Researcher: What is the target, and where does the binder sit?

Modeller: It is a cupin type-2 domain-containing protein from an unclassified Planctomycetota bacterium, possibly a single domain of it. The site spans strands and loops, mixing aromatic, aliphatic and charged side chains. Every structure and binding effect described here is a computational prediction, not a measurement.

Researcher: The target sequence is: MSQPNAKRPRVIDWMGGPSYRPLLEGEPATCGMRSGRGELATGEEIGEHSTGRHEEVLVVIDGTGQVHVEGHDPLTIRGGQEAYIPPQSTHNVRNTGEAPLRYIYVVAPVAAANEG

The starting design, an 88-residue minibinder, is: MSKEKKRRIEEAIREIGRELAKEYGFTESEIEEFMDEVENAIGWIMYHGLGVGTASKLQKASMEEIKKRARKKLRQLVEAAKRRIEAR

Computed backbone of the complex, before any changes:
């Protein structure tokens, strides 16, 4: 087990295992950043929620989908692309293609909330 | 997922979070600080933190299973909050 204050470089294998699983789970392993692997079947969606005081990058490995962000036009995304979702953004992601949408999400706290 | 089920899950997350903060000995101001973190992460907790999956899978899961998973995740979160408080 790593020390709580010793955030070490590491490689995390996201191949294999369940199609939905966390990769980085925040403190103490990171300074607050979380990441995970997800997969949506055709027509499936993650579920509407807000980034809150975090910002998010959604990296699409393969497949095609749409990212809906409240107050903005839908964004089409496919394998080899990533979407940026700013703080305080109510959003959802849907697989609009005919193959599984496989992705990595990364969320990070907004630094202003953590200013010393 | 139905609005009612989503509300029930959110309420369960809030209730369990507050319960755990009390169990870990947080002061009232520390509880409110923690619950602000929970509120700002509530979507992440629901759709990623529980390990159940997408909205359709959450709709099918029992509230008993959802609460069990929520307690596990929120214990991790409250423990991280306690470490931050102790580091002050």
């Amino acid at each position: 087990m790593s020390q709580p204050n010793a955030k070490r470089p590491r490689v995390i294998d996201w191949m294999g295992g369940p199609s939905y699983r966390p990769l980085l789970e925040g403190e103490p392993a990171t300074c607050g950043m979380r990441s995970g692997r997800g997969e949506l079947a055709t027509g499936e969606e993650i579920g509407e929620h807000s980034t809150g005081r975090h910002e998010e990058v959604l990296v699409v490995i393969d497949g095609t989908g749409q990212v809906h962000v409240e107050g903005h036009d839908p964004l089409t995304i496919r394998g080899g692309q990533e979407a940026y979702i700013p703080p305080q953004s109510t959003h959802n992601v849907r697989n609009t293609g005919e193959a599984p949408l496989r992705y990595i999400y990364v969320v990070a706290p907004v630094a202003a909330a953590n200013e010393g | 997922m139905s609005k009612e089920k989503k509300r029930r899950i959110e309420e369960a997350i809030r209730e369990i979070g507050r319960e755990l903060a009390k169990e870990y000995g947080f002061t009232e101001s520390e509880i409110e600080e923690f619950m602000d973190e929970v509120e700002n992460a509530i979507g992440w907790i629901m759709y990623h933190g529980l390990g159940v999956g997408t909205a359709s899978k959450l709709q099918k899961a029992s509230m008993e299973e959802i609460k069990k998973r929520a307690r596990k995740k929120l214990r991790q979160l409250v423990e991280a909050a306690k470490r931050r408080i102790e580091a002050r």

How do they meet?

Modeller: On binder helix 2, W44, Y47 and H48 cover a patch that includes target R34, I46, H49 and Y105, while D36 and N40 engage target R53. Binder A55 pairs its backbone with that of target I46. Binder K57, K73 and R84 form salt bridges with target E44, E25 and E27, respectively.

Researcher: Each round makes substitutions in the parent, the best design so far. In the model, does H48N+T54S tighten or loosen the complex?

Modeller: Neither; it fares about the same, so the parent stays. N48, on helix 2, keeps histidine's contact with target Y105 but loses I46. In the following loop, S54 only grazes target Y20, L40 and E44, which threonine rests against. A new backbone hydrogen bond from binder A55 to target E45 may compensate.

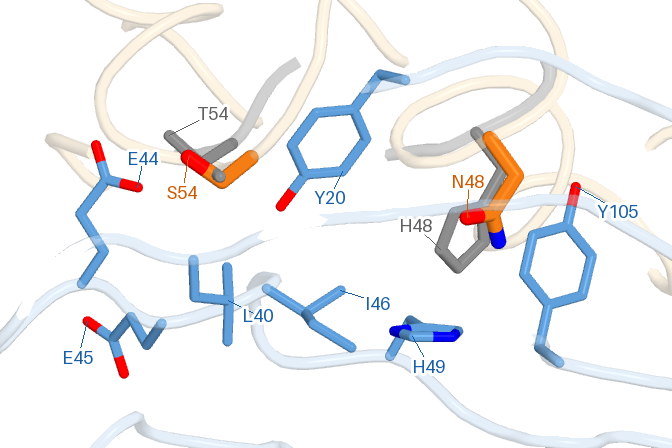
H48N+T54S near target Y20, E44, I46 and Y105, with old side chains gray, new ones orange and target residues blue. Throughout, dashed lines are the polar contacts of just the one model drawn; the text follows the consensus of the predictions, so the two can differ.

Researcher: Is G43L+A80T bad news for binding?

Modeller: Yes, very bad news in the prediction, and both are dropped. In the parent, G43 on helix 2 brushes target H49, and A80 on helix 4 brushes target E27. The variant cannot be placed reliably. Leucine may not fit where glycine does, but either substitution could be responsible.

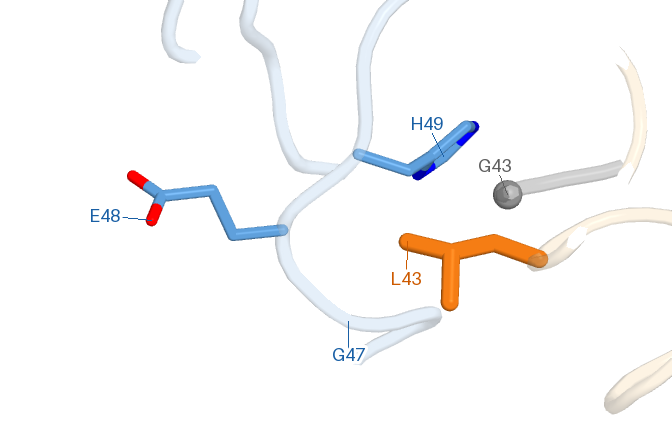
G43L beside target G47, E48 and H49.

Researcher: Does R83K+R84N make this a better binder?

Modeller: No, it is predicted to be about the same, and the parent stays. On helix 4, position 83 loses a faint touch on target P28, while N84 replaces a salt bridge to target E27 with a hydrogen bond. That charge pair seems dispensable, though new hydrogen bonds to target Y20 may mask a cost.

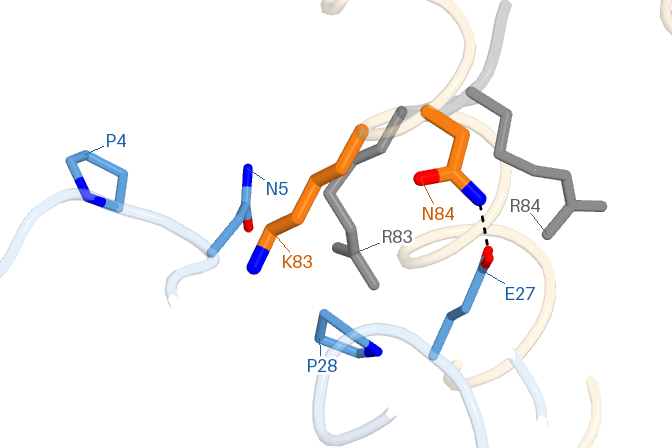
R83K+R84N with target E27 and P28.

Researcher: Would A41D be a gain or a loss for binding?

Modeller: A predicted gain, and it becomes the parent. Alanine at this helix 2 position has no stable partner, whereas aspartate forms a salt bridge with target R34. The substitution comes alone, so the likely explanation is the negative charge placed beside that arginine.

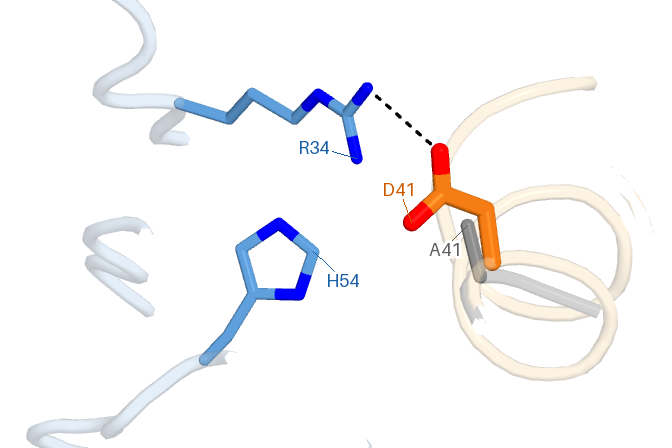
A41D with target R34 and H54.

Researcher: What outcome would you anticipate from N40Q+V52T?

Modeller: A computed improvement, and both carry forward. Q40, on helix 2, still lies against target R53 and bonds to its backbone, and the longer amide also hydrogen-bonds to target Q88. Loop position 52 has no lasting target contact before or after. Binder K57 trades its salt bridge with target E44 for a hydrogen bond to S19. Glutamine's reach is a plausible cause, but it is not isolated.

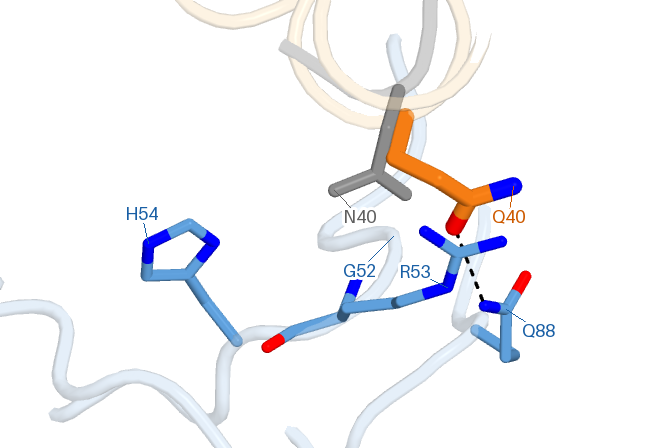
N40Q with target R53 and Q88.

Researcher: Does H48F+A61L tighten or loosen the modelled complex?

Modeller: It tightens it in the model, giving a new parent. H48 hydrogen-bonds to target Y20 in the previous parent; F48 instead nestles against that ring, keeping target I46 and Y105. A nonpolar ring plausibly suits these neighbours. However, binder K57 also returns to target E44, and loop residue L61, though without steady target contact, could act indirectly.

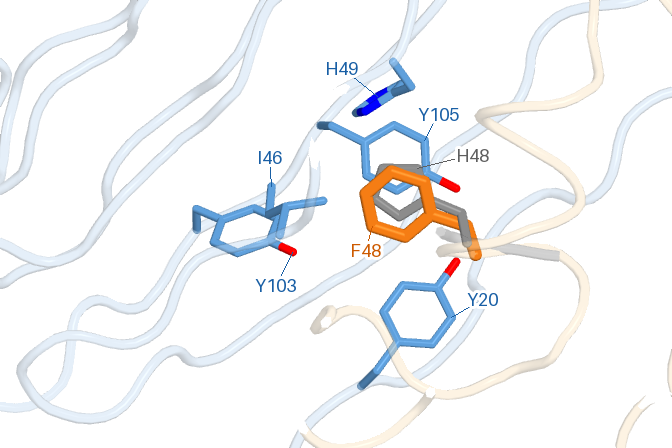
H48F among target Y20, I46 and Y105.

Researcher: Is W44P+G53I bad news for binding?

Modeller: Yes, the prediction is far worse, and the pair is discarded. The parent's W44 lies against target R34 and Y105 and hydrogen-bonds to the latter, while loop residue G53 skims target Y20, L40, I46 and Y103. No trustworthy arrangement emerges for the variant. Proline may disrupt helix 2 as well as removing the ring, and isoleucine may crowd the loop.

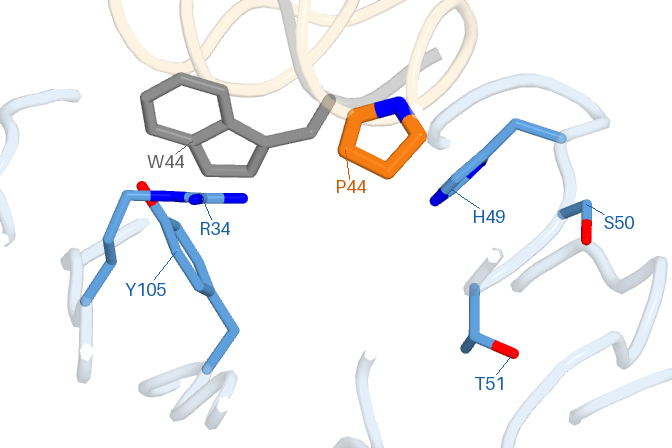
W44P with target R34, H49 and Y105.

Researcher: Does R83I make the binder better?

Modeller: No, the prediction hardly moves, so the parent stays. Arginine and isoleucine both lean on target P28, suggesting that this contact needs no positive charge.

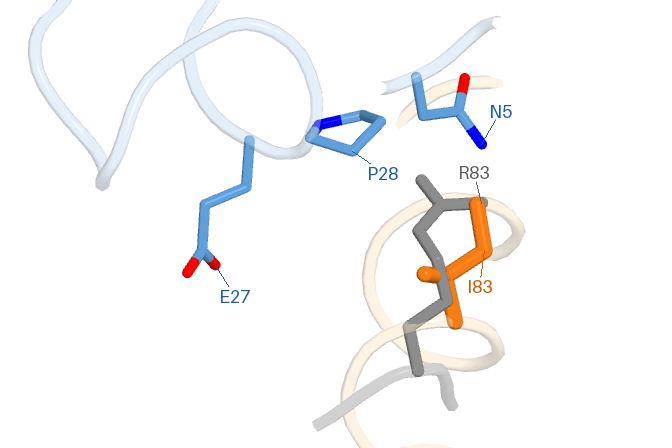
R83I next to target E27 and P28.

Researcher: Would G53T+A80M be a gain or a loss?

Modeller: A large predicted loss, and neither is kept. T53 presses on target Y20, and M80 extends alanine's contact with target E27 to P28. Meanwhile, binder K57 loses its salt bridge to target E44, and binder R84 no longer rests on E27. The loop may need glycine's small size or flexibility, or extra bulk at 80 may shift helix 4.

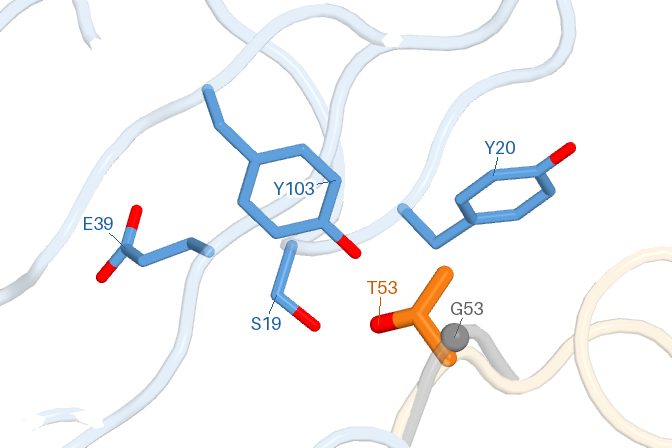
G53T with target Y20 and Y103.

Researcher: What would you expect from Q40V+R84V?

Modeller: A decline in predicted binding, so the parent stands. V40 touches target G52 and R53 but cannot hydrogen-bond to Q88, and V84 loses hold of target E27. A new salt bridge between binder E37 and target R53 apparently fails to offset these losses, whose separate costs are unknown.

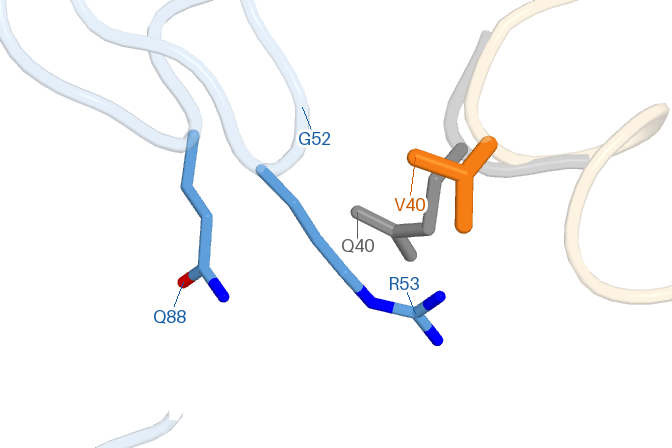
Q40V with target G52, R53 and Q88.

Researcher: Does K6L+L77F tighten or loosen the complex?

Modeller: Neither, in the model, and the parent stays. On helix 1, L6 gives up lysine's hydrogen bond to the backbone of target E48, which therefore seems to matter little. On helix 4, F77 only grazes target R34, as leucine does.

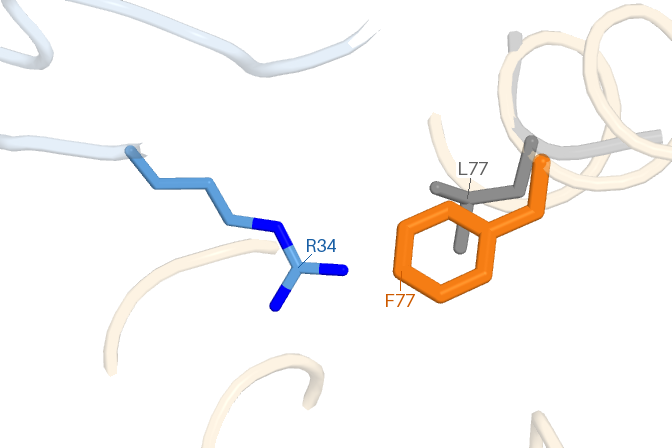
L77F near target R34.

Researcher: Is K6R+R84L bad news for binding?

Modeller: No, it is predicted to be neither good nor bad, and is not adopted. R6 preserves the bond to the backbone of target E48. L84 stays against target E27 without a salt bridge, again suggesting that this charge is optional, although binder E37 gains a bridge to target R53.

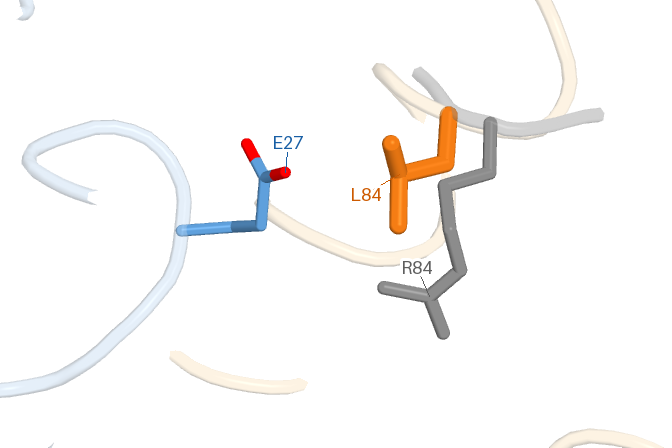
R84L beside target E27.

Researcher: Does Y47R make a better binder?

Modeller: No, a worse one by prediction, so tyrosine stays on helix 2. Arginine covers the same target residues, I46, G47 and H49, and adds hydrogen bonds to the backbone of target G47 and E48, while binder K6 loses its own to E48. Perhaps those bonds cannot repay the cost of fixing a flexible, charged chain where a ring fits.

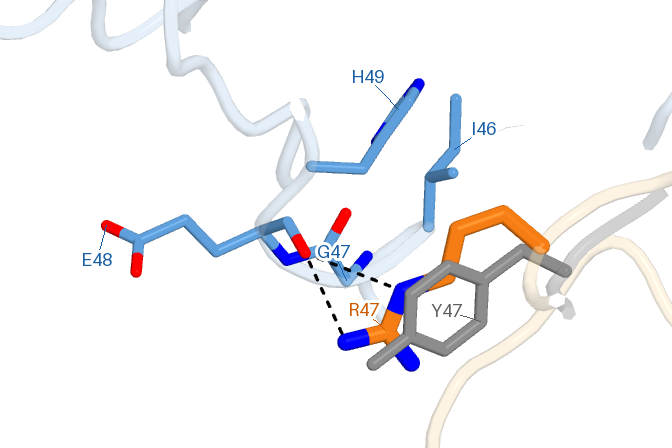
Y47R along target I46, G47, E48 and H49.

Researcher: Would A55L be a gain or a loss?

Modeller: Neither one, as computed, and alanine is retained. This helix 3 position keeps its backbone hydrogen bonds with target E45 and I46. Leucine adds contact with target E45 and G47, while binder K6 loses its bond to target E48, for no net benefit.

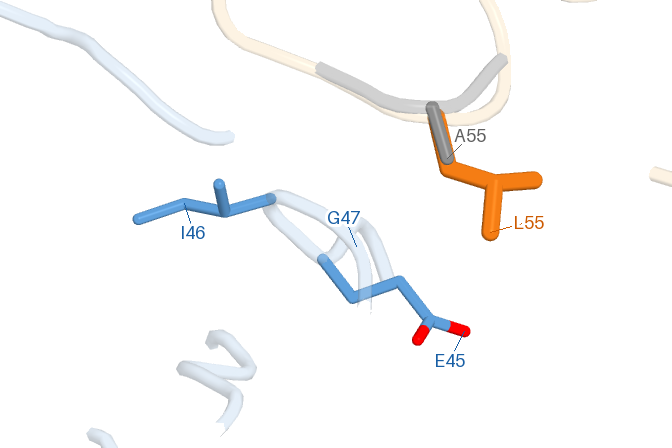
A55L with target E45, I46 and G47.

Researcher: What would you anticipate from A55Q?

Modeller: Essentially no change in predicted binding, so the parent stays. Glutamine keeps the backbone pairing, touches target E45 and G47, and adds a hydrogen bond to E45. Since alanine, leucine and glutamine fare alike, the backbone probably does the work here.

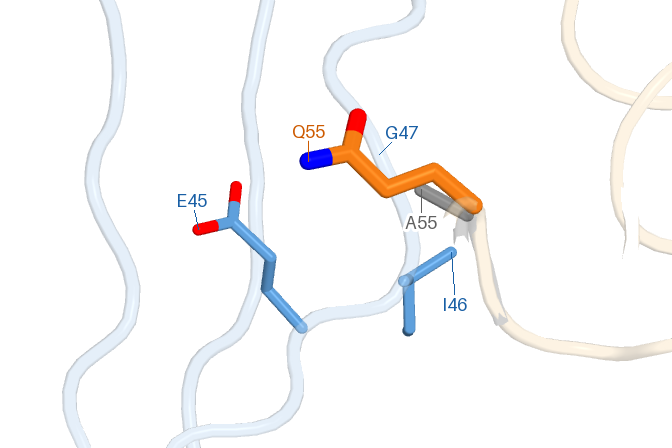
A55Q with target E45, I46 and G47.

Researcher: Does W44Q+R84K tighten or loosen the complex?

Modeller: It loosens the modelled complex and is dropped. Q44 touches target V107 but loses tryptophan's contacts with R34 and Y105. K84 keeps the salt bridge to target E27, while binder K73 loses its bridge to target E25. Because position 84 tolerates other replacements, the missing ring is the likelier cause, though it is not tested alone.

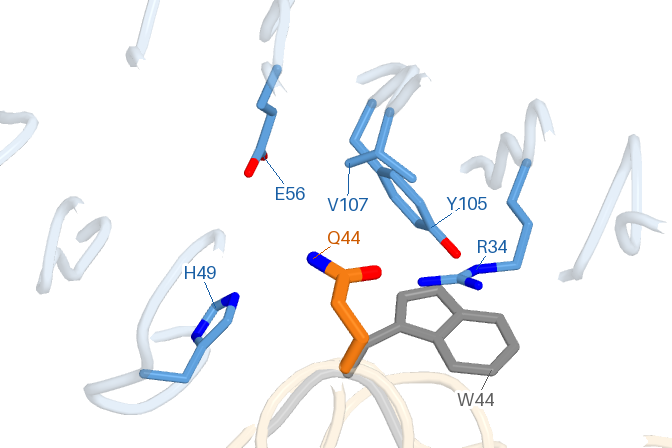
W44Q with target R34, Y105 and V107.

Researcher: Is Y47F+F48Y bad news for binding?

Modeller: No, neither good nor bad in the prediction, and the parent stays. Both rings keep their neighbours, and Y48 adds a hydrogen bond to target Y103. The rings appear to matter more than the hydroxyls, although opposing effects could cancel.

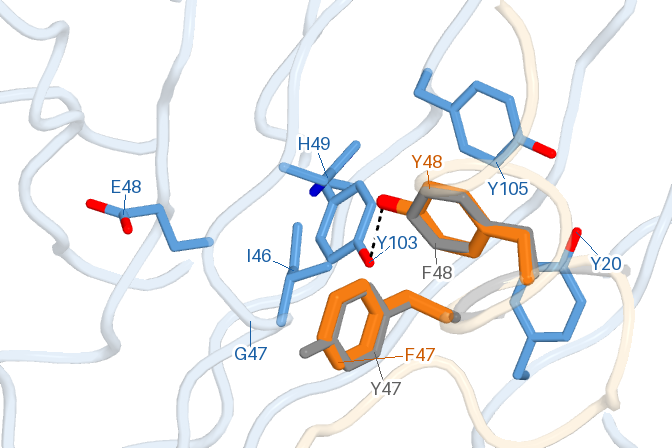
Y47F+F48Y among target Y20, I46, H49, Y103 and Y105.

Researcher: Which design is best overall?

Modeller: The one carrying N40Q+A41D+H48F+V52T+A61L. It is predicted to bind far better than the start, with a confidently modelled interface. Its sequence is: MSKEKKRRIEEAIREIGRELAKEYGFTESEIEEFMDEVEQDIGWIMYFGLGTGTASKLQKLSMEEIKKRARKKLRQLVEAAKRRIEAR

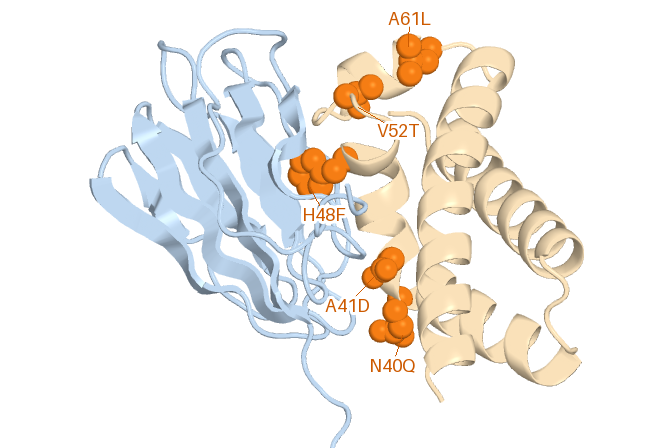
The whole final complex, with the target pale blue, the binder pale orange and side chains that differ from the start as orange spheres.

Researcher: What does this target want from a binder?

Modeller: The predictions favor an aromatic face on binder helix 2: tryptophan at 44 against target R34 and Y105, a ring at 47 along target I46 to H49, and another at 48 among target Y20, I46 and Y105. Beside these, they favor aspartate at 41 for target R34, the only gain shown in isolation, and probably glutamine at 40 for target R53 and Q88.

Binder 55 supplies backbone pairing and accepts varied side chains. Binder D36, K57 and K73 provide salt bridges but are never varied, while 6, 77, 83 and 84 look tolerant. The predictions argue against arginine at binder 47 and, from paired substitutions only, against replacing W44, putting valine at both 40 and 84, or enlarging G43, G53 or A80.